Designing a minibinder against bacterial small ribosomal subunit protein bS20

Our target is the ribosomal protein bS20: MPHTRSAKKRMRKSREARLRNRSAKSAMKTAIKKVLAASSPEEAMEALRRATSVIDRTAKKGIIHKNTAARYKSRLARIVQNVARA

We start from this 68-residue minibinder: SLAERRRRIRRRYRRDVAAIRRRARRKLRRLRRSGGATEADYFLVEYLGDYASGEAYNAKEDALDALD

In silico complex, binder last:
């Protein structure tokens, strides 16, 4: 039935999108945790660069809002700046 | 019924999110009272709350898909 096939296609596409979104969010979580776990200014700066890239890609895909991405990057940069000052 | 099972899954999701939000608020209050909390401490609590809410959403969608 056409209605049933359309519903099955939407469900499959929604599930596939959900898996991609979960993967992207897991990568973002890992990158953010590396920033927070850094033990030296050099390590923190490298982790920040990598986290910024992951956050930007995640926002570009529409998985998180651009305002959320900006807030995360700003807060992480401040955290790294504090590590560099210590 | 199928409709009733879908309603139960969605109710569970709303309760889970509410519990996640309450836990995050409690942790933030403790951090503020401690007097020594850093921006990293606040960020971690808030971010992990956001992450857990996203996982609860995924679990709800997975449960709904399993009913089909």
């Amino acid at each position: 039935m056409p209605h049933t096939r359309s519903a099955k296609k939407r469900m499959r596409k929604s599930r596939e999108a959900r898996l991609r979104n979960r993967s992207a969010k897991s990568a973002m979580k890992t990158a953010i945790k590396k920033v927070l776990a850094a033990s030296s200014p050099e390590e923190a700066m490298e982790a920040l660069r990598r986290a910024t890239s992951v956050i930007d890609r995640t926002a570009k895909k529409g998985i998180i809002h651009k305002n959320t991405a900006a807030r995360y990057k700003s807060r992480l940069a401040r955290i790294v700046q504090n590590v560099a000052r210590a | 019924s199928l409709a009733e099972r879908r309603r139960r899954i969605r109710r569970r999701y709303r309760r889970d999110v509410a519990a996640i939000r309450r836990r995050a608020r409690r942790k933030l209050r403790r951090l503020r009272r401690s007097g020594g909390a850093t921006e990293a401490d606040y960020f971690l609590v808030e971010y992990l709350g956001d992450y857990a809410s996203g996982e609860a959403y995924n679990a709800k969608e997975d449960a709904l898909d399993a009913l089909d």

All the structures and binding effects we discuss are predicted by computer; none is measured in a laboratory.

The site lies on the target's helices. At one end, target Ile32, Leu36, Tyr72, Leu76 and Ile79 form a hydrophobic patch, bordered by Arg71, Arg75 and Arg78. From there a positively charged stretch runs through Lys29, Lys25, Arg22, Arg18 and Arg15. The binder lays its second helix along this surface. Mutations are always in the binder, and we compare each mutant with the reference, meaning the best design so far.

1. We begin with Ala40Trp, and the predicted effect is strongly negative. Ala40, early in the second helix, rests its methyl group against target Ile79. With tryptophan there, no reliable bound arrangement emerges. Probably the large indole ring cannot fit where the two proteins come so close.

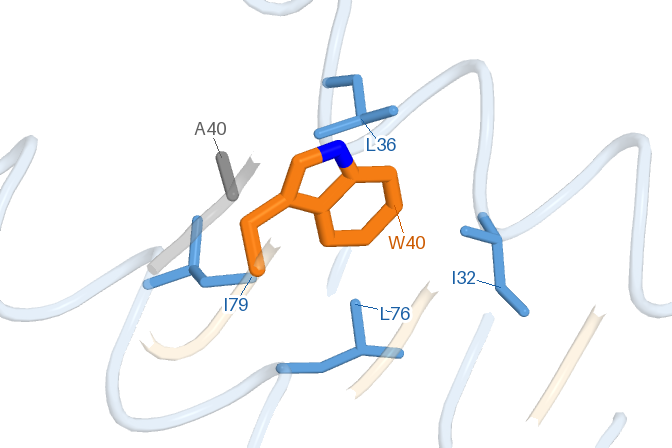
Ala40Trp near target Ile32, Leu36, Leu76 and Ile79, with the old side chain in gray, the new one in orange and target residues in blue. These views use one predicted model apiece and draw its polar contacts as dashes; a bond that most other predictions lack is treated as absent in the text.

2. Phe43Asp together with Tyr51Arg ranks far lower. In the reference, Phe43 nestles among target Ile32, Leu36, Tyr72, Arg75, Leu76 and Ile79, while Tyr51 lies against target Lys25 and Lys29. The mutant cannot be placed with confidence. Burying a carboxylate in a greasy patch could be costly, as could putting arginine beside lysines, and this pair does not separate the two.

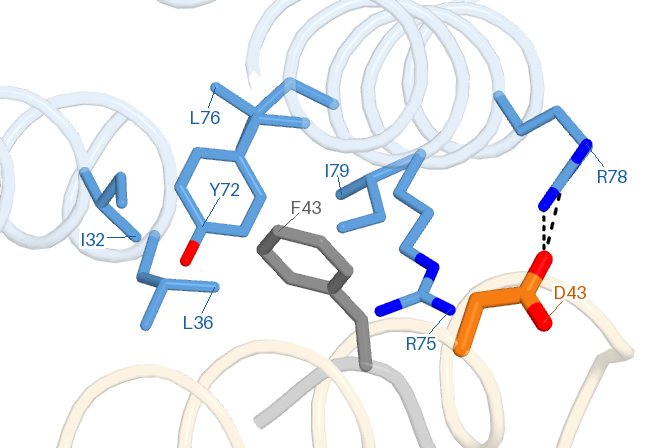
Phe43Asp amid target Ile32, Leu36, Tyr72, Arg75, Leu76 and Ile79.

3. For Asn58Phe, the predicted effect is positive, and this mutant becomes the reference. Asn58 touches target Arg18 and Arg22; phenylalanine keeps both and also reaches Asn21 and Lys25. Remember that arginine and lysine have long hydrocarbon stems, which an aromatic ring can cover. That broader packing plausibly outweighs the loss of a salt bridge between binder Asp62 and target Arg22.

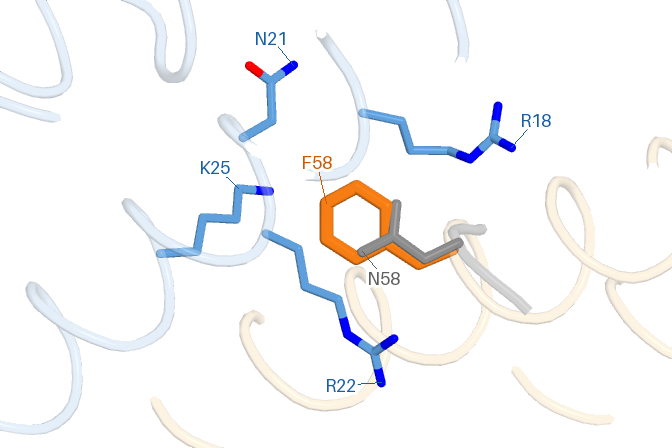
Asn58Phe with target Arg18, Asn21, Arg22 and Lys25.

4. Next comes Glu61Leu, which ranks lower. Glu61 both leans on target Arg18 and pairs with its charge, whereas leucine keeps only the packing. Elsewhere, binder Asp62 regains its bridge to target Arg22, and binder Asp68 loses touch with target Met1. The missing charge pair may contribute, though leucine's branched shape could also be awkward here.

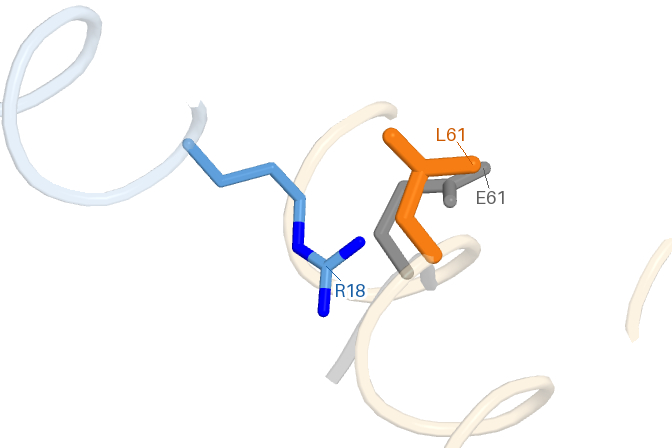
Glu61Leu beside target Arg18.

5. The mutant combining Arg23Asp and Leu44Asn ranks higher, so we carry both forward. Position 23, in the binder's first helix, makes no lasting target contact before or after, and Asn44 sits against target Leu36 just as leucine does. Binder Asp68 loses its contact with target Met1. These contacts do not explain the gain, although a less positive binder might suit such a basic target.

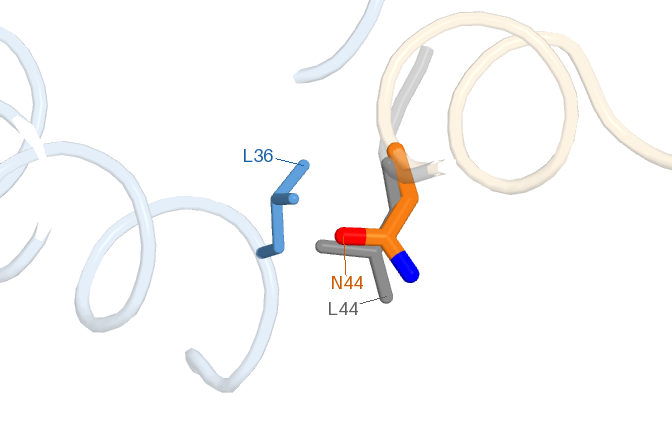
Leu44Asn next to target Leu36.

6. With Glu55Asp and Asp62Tyr, the predicted effect is negative. Position 55 switches its salt bridge from target Arg22 to Lys25, and position 62 trades its bridge to target Arg18 for simple packing. New hydrogen bonds join binder Tyr51 to target Lys25, through backbone, and binder Asp65 to target Ser14. However, binder Phe58 comes away from Arg18 and Arg22, and Glu61 from Arg18. The losses around these arginines seem to outweigh the gains.

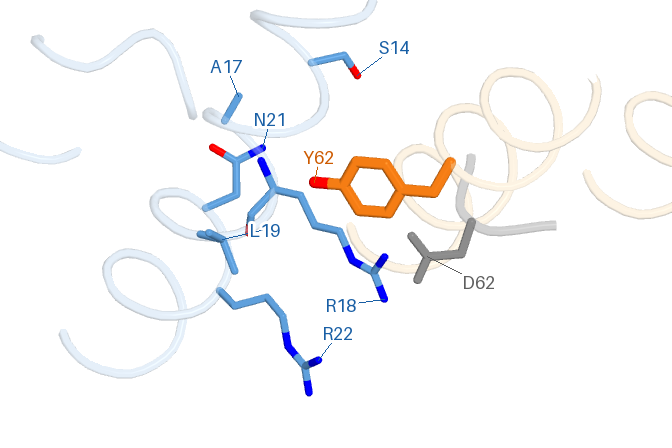
Asp62Tyr with target Ser14, Arg18, Asn21 and Arg22 among its neighbors.

7. Now take Glu39Phe with Asp50Gly: this mutant ranks much lower. Glu39 normally pairs with target Arg78 and touches Ile79, while Asp50 hydrogen-bonds to target Tyr72. The mutant yields no dependable complex. Both carboxylates are gone, and glycine tends to loosen a helix, so either mutation could be responsible.

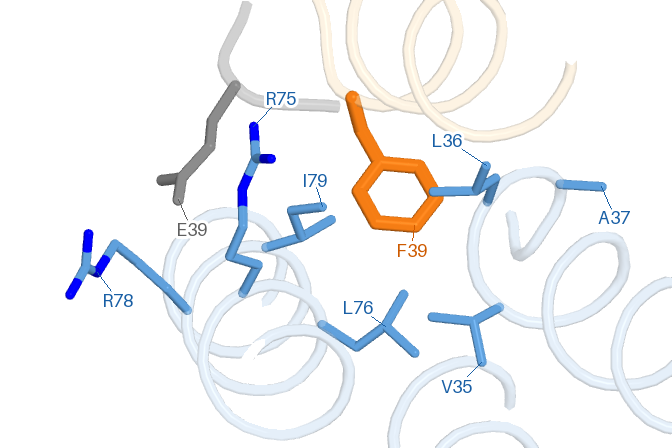
Glu39Phe, with the mutant overlaid on the earlier design's pose, near target Leu36, Arg75, Arg78 and Ile79.

8. Glu61Ala leaves the ranking essentially unchanged, and we keep the reference. In this reference Glu61 rests on target Arg18 without a salt bridge, and alanine preserves that contact. A small side chain apparently suffices here. Notice that the earlier leucine replaces a glutamate that does form the bridge, so the two comparisons differ.

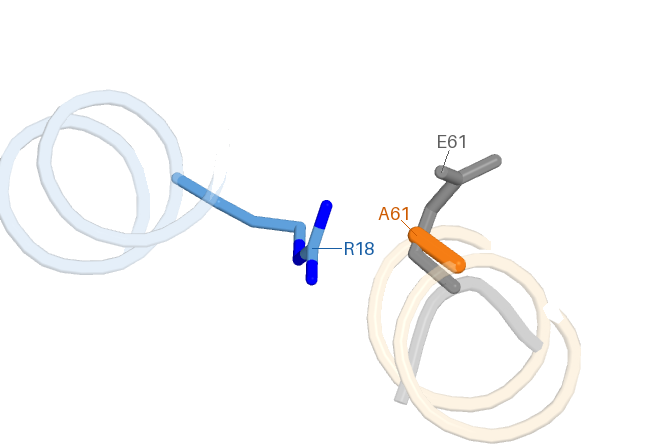
Glu61Ala alongside target Arg18.

9. Pairing Glu39Phe with Phe43Glu has a large negative predicted effect. The mutant has no convincing placement, so we reason from what it replaces: the Glu39 charge facing target Arg78, and the Phe43 ring in the hydrophobic patch. Swapping them preserves the binder's composition but probably mismatches the local chemistry, with an acid aimed at leucines and isoleucines.

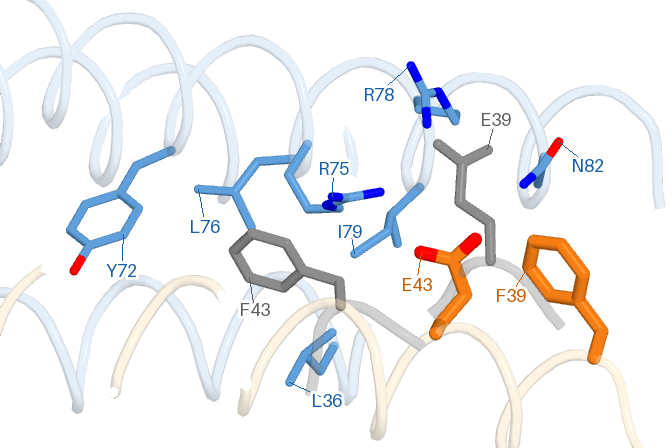
Phe43Glu and Glu39Phe with target Leu36, Tyr72, Arg75, Leu76, Arg78 and Ile79.

10. On its own, Tyr51Glu ranks far lower. Tyrosine lies along target Lys25 and Lys29; glutamate stays against Lys29 and forms a salt bridge with it, but loses Lys25. An acid beside lysines looks attractive on paper. Here, though, the ring's broad coverage appears to be worth much more than a charge pair.

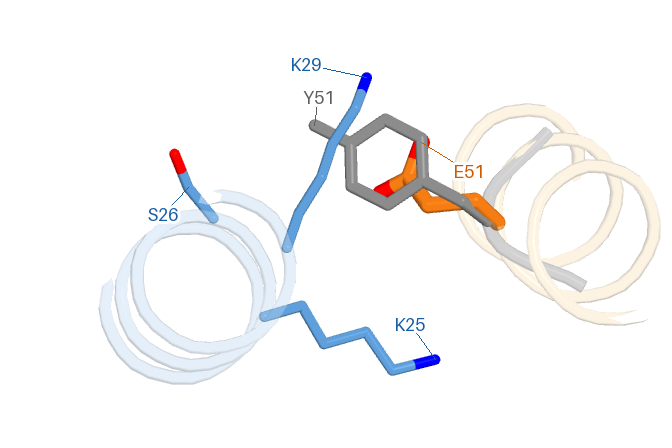
Tyr51Glu facing target Lys25, Ser26 and Lys29.

11. The predicted effect of Glu46Phe is negative. Glu46 forms a salt bridge with target Arg75 at the rim of the hydrophobic patch. Phenylalanine instead leans on target Tyr72, and binder Phe43, a helical turn away, loses contact with target Ile32. The added ring thus seems to cost a charge pair while disturbing the packing next door.

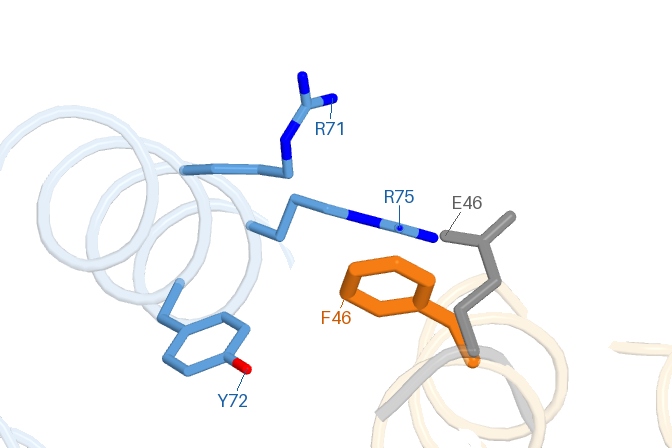
Glu46Phe near target Arg71, Tyr72 and Arg75.

12. Glu46Asp plus Glu61Ala ranks about level with the reference, and neither is adopted. The shorter Asp46 still bridges to target Arg75, and Ala61 again touches target Arg18. Since Glu61Ala alone is neutral, we can infer that charge matters more than side-chain length at position 46.

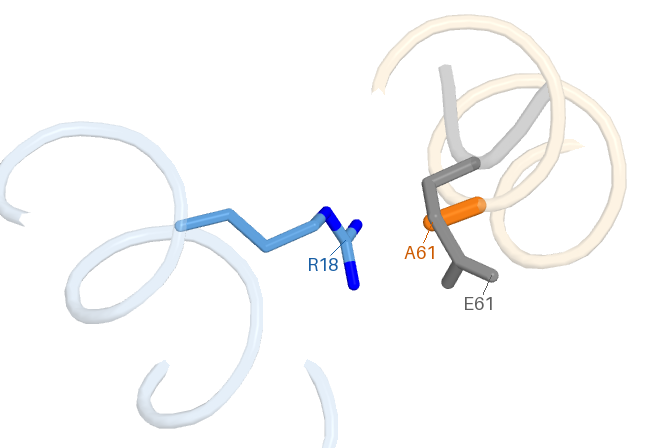
The Glu61Ala mutation of this pair, with target Arg18.

13. When Phe58Leu accompanies Glu61Arg, the design ranks lower. Leu58 retains target Arg18, Asn21 and Arg22 but no longer reaches Lys25. Arg61 still touches target Arg18, now bringing positive charges close together. Reduced coverage and repulsion are both reasonable explanations, and we cannot divide the loss between them.

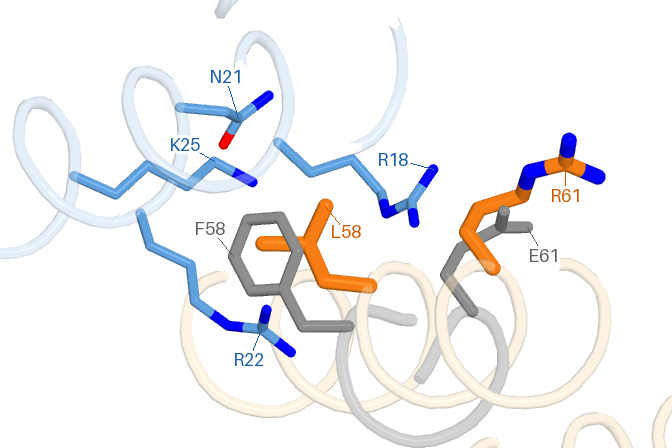
Phe58Leu and Glu61Arg with target Arg18, Asn21, Arg22 and Lys25.

14. For Phe43Gln with Asp65Phe, the predicted effect is sharply negative, and no trustworthy binding geometry appears. Glutamine puts a polar amide where Phe43 fills the hydrophobic patch. Near the helix's other end, phenylalanine replaces Asp65, which touches target Arg15 and pairs with Arg18. The mutant may therefore weaken both ends of the interface at once.

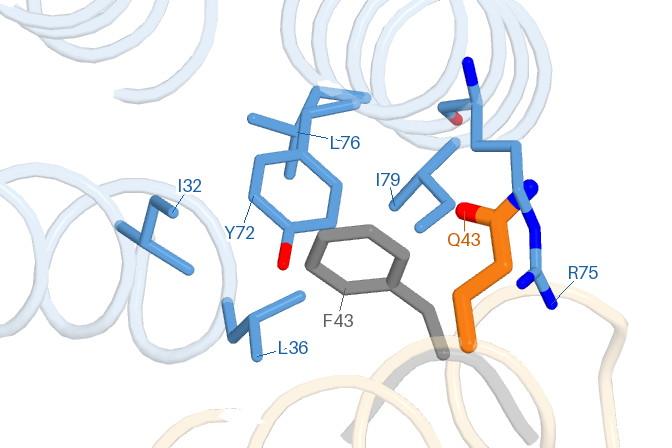
Phe43Gln, with the mutant superimposed on the earlier design's pose, among target Ile32, Leu36, Tyr72, Arg75, Leu76 and Ile79.

15. Glu55Tyr and Asp62Glu together rank much lower. Tyr55 lies against target Arg22 but cannot replace glutamate's salt bridge to it, while Glu62 maintains the bridge to target Arg18. The lost charge pair at 55 is the visible suspect, although the longer acid at 62 may carry its own cost.

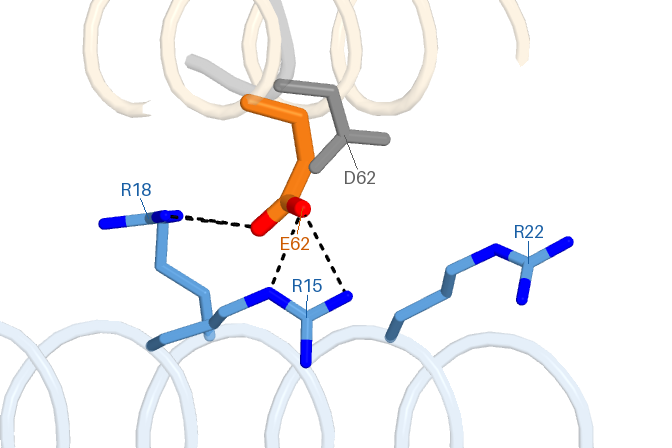
Asp62Glu beside target Arg15, Arg18 and Arg22.

16. Combining Phe43Trp with Phe58Gln gives a strongly negative predicted effect. The binder's position on the target becomes uncertain, so we have no new contacts to read. Tryptophan may be too bulky for the space Phe43 occupies, and glutamine removes the ring that spans target Arg18 to Lys25. Either could matter.

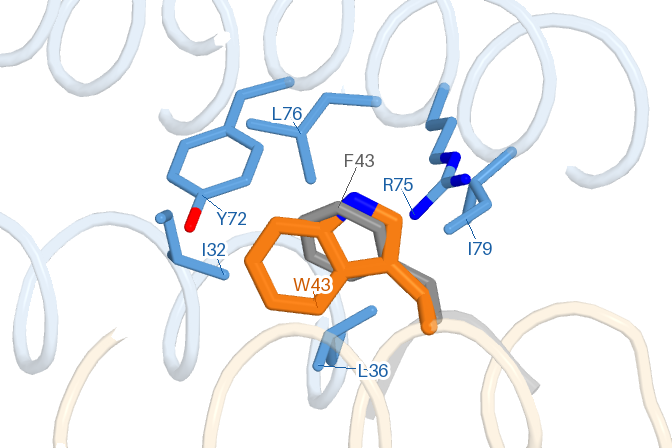
Phe43Trp with target Ile32, Leu36, Tyr72, Arg75, Leu76 and Ile79.

17. Here is Glu55Asp by itself, and it ranks lower. As in mutant 6, the salt bridge moves from target Arg22 to Lys25, so this mutation could account for that earlier decline too. The charge is unchanged and the side chain is just one methylene shorter, which suggests that reaching Arg22 is what counts.

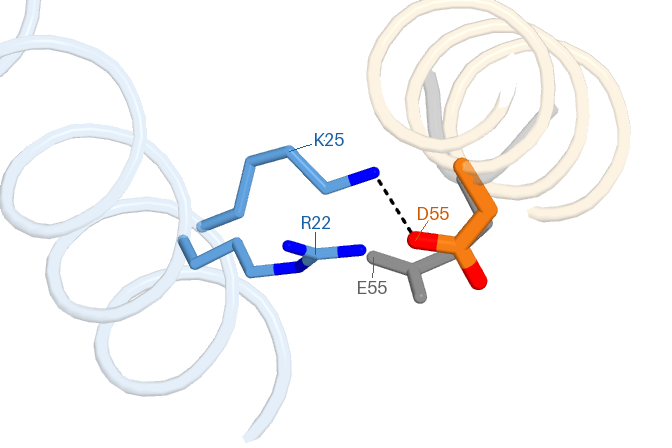
Glu55Asp with target Arg22 and Lys25.

18. With Tyr42Phe and Asp50Glu, the predicted effect is positive, and both enter the reference. Position 42 only grazes target Arg75 with either ring. Glu50 keeps aspartate's hydrogen bond to target Tyr72, adds packing against that tyrosine, and reaches target Arg71 to form a salt bridge. The longer acid is a plausible explanation, but neither mutation is tested alone.

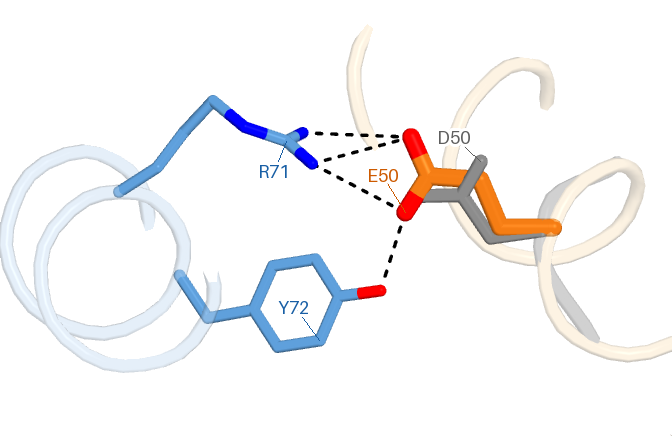
Asp50Glu next to target Arg71 and Tyr72.

19. Phe43Tyr ranks far below the reference. The binder adopts a different pose, in which Tyr43 leaves the hydrophobic patch and meets target Pro41 and Val83. The only chemical difference is a hydroxyl group, so the patch probably lacks either room for it or a suitable hydrogen-bond partner.

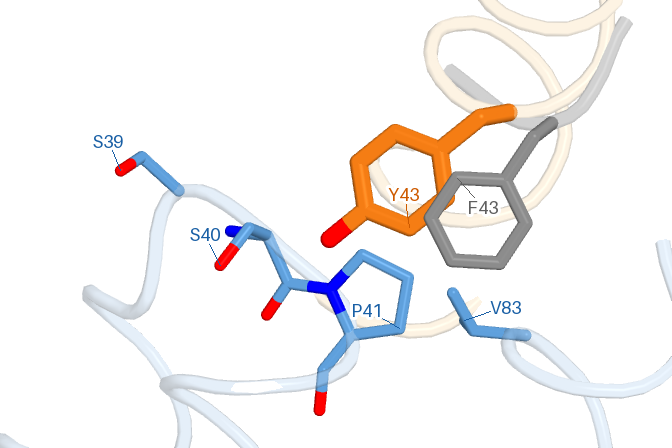
Phe43Tyr, with the old binder overlaid on the new pose, near target Ser39, Ser40, Pro41 and Val83.

The best design overall is mutant 18: SLAERRRRIRRRYRRDVAAIRRDARRKLRRLRRSGGATEADFFNVEYLGEYASGEAYFAKEDALDALD

It carries Arg23Asp, Tyr42Phe, Leu44Asn, Asp50Glu and Asn58Phe. It ranks far higher than the starting design, and its interface is predicted with confidence.

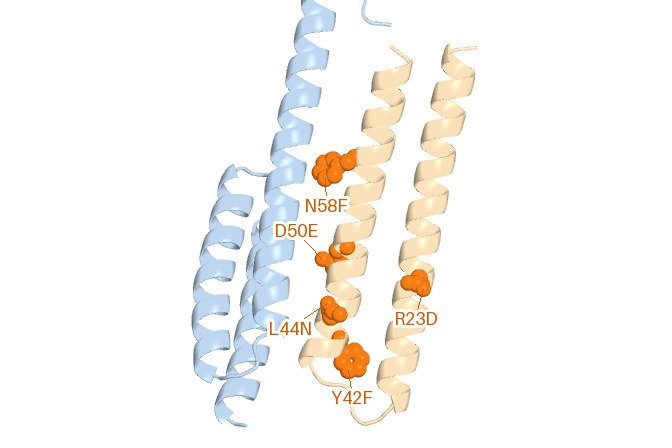
The whole final complex, with the target in pale blue, the binder in pale orange and side chains that differ from the start as orange spheres.

So what does this target want from a binder? The predictions favor a helix that sets phenylalanine at position 43 into the hydrophobic patch, with a small alanine at 40 against target Ile79. Binder Tyr47, which is never varied, adjoins them and touches target Lys29, Ile32 and Tyr72. Along the basic stretch, the predictions favor aromatic rings, Tyr51 and Phe58, lying against the target's lysine and arginine side chains.

Around those rings, they favor acids with suitable reach. Either acid at binder position 46 serves target Arg75, while glutamate at 55 is preferred for target Arg22. Glutamate at 50, adopted alongside Phe42, engages target Arg71 and Tyr72. The best design also keeps Glu39 facing target Arg75 and Arg78, and Asp62 and Asp65 facing target Arg18, though their individual contributions remain unresolved. There is some freedom at 61, which accepts alanine, and at 44, which accepts asparagine in company with Arg23Asp.

The predictions argue against tryptophan at 40, leucine at 61, phenylalanine at 46, a shorter acid at 55, and trading the ring at 51 for a salt bridge. Most consistently, they favor leaving Phe43 alone: every mutant that replaces it ranks far lower, even when the only change is an added hydroxyl.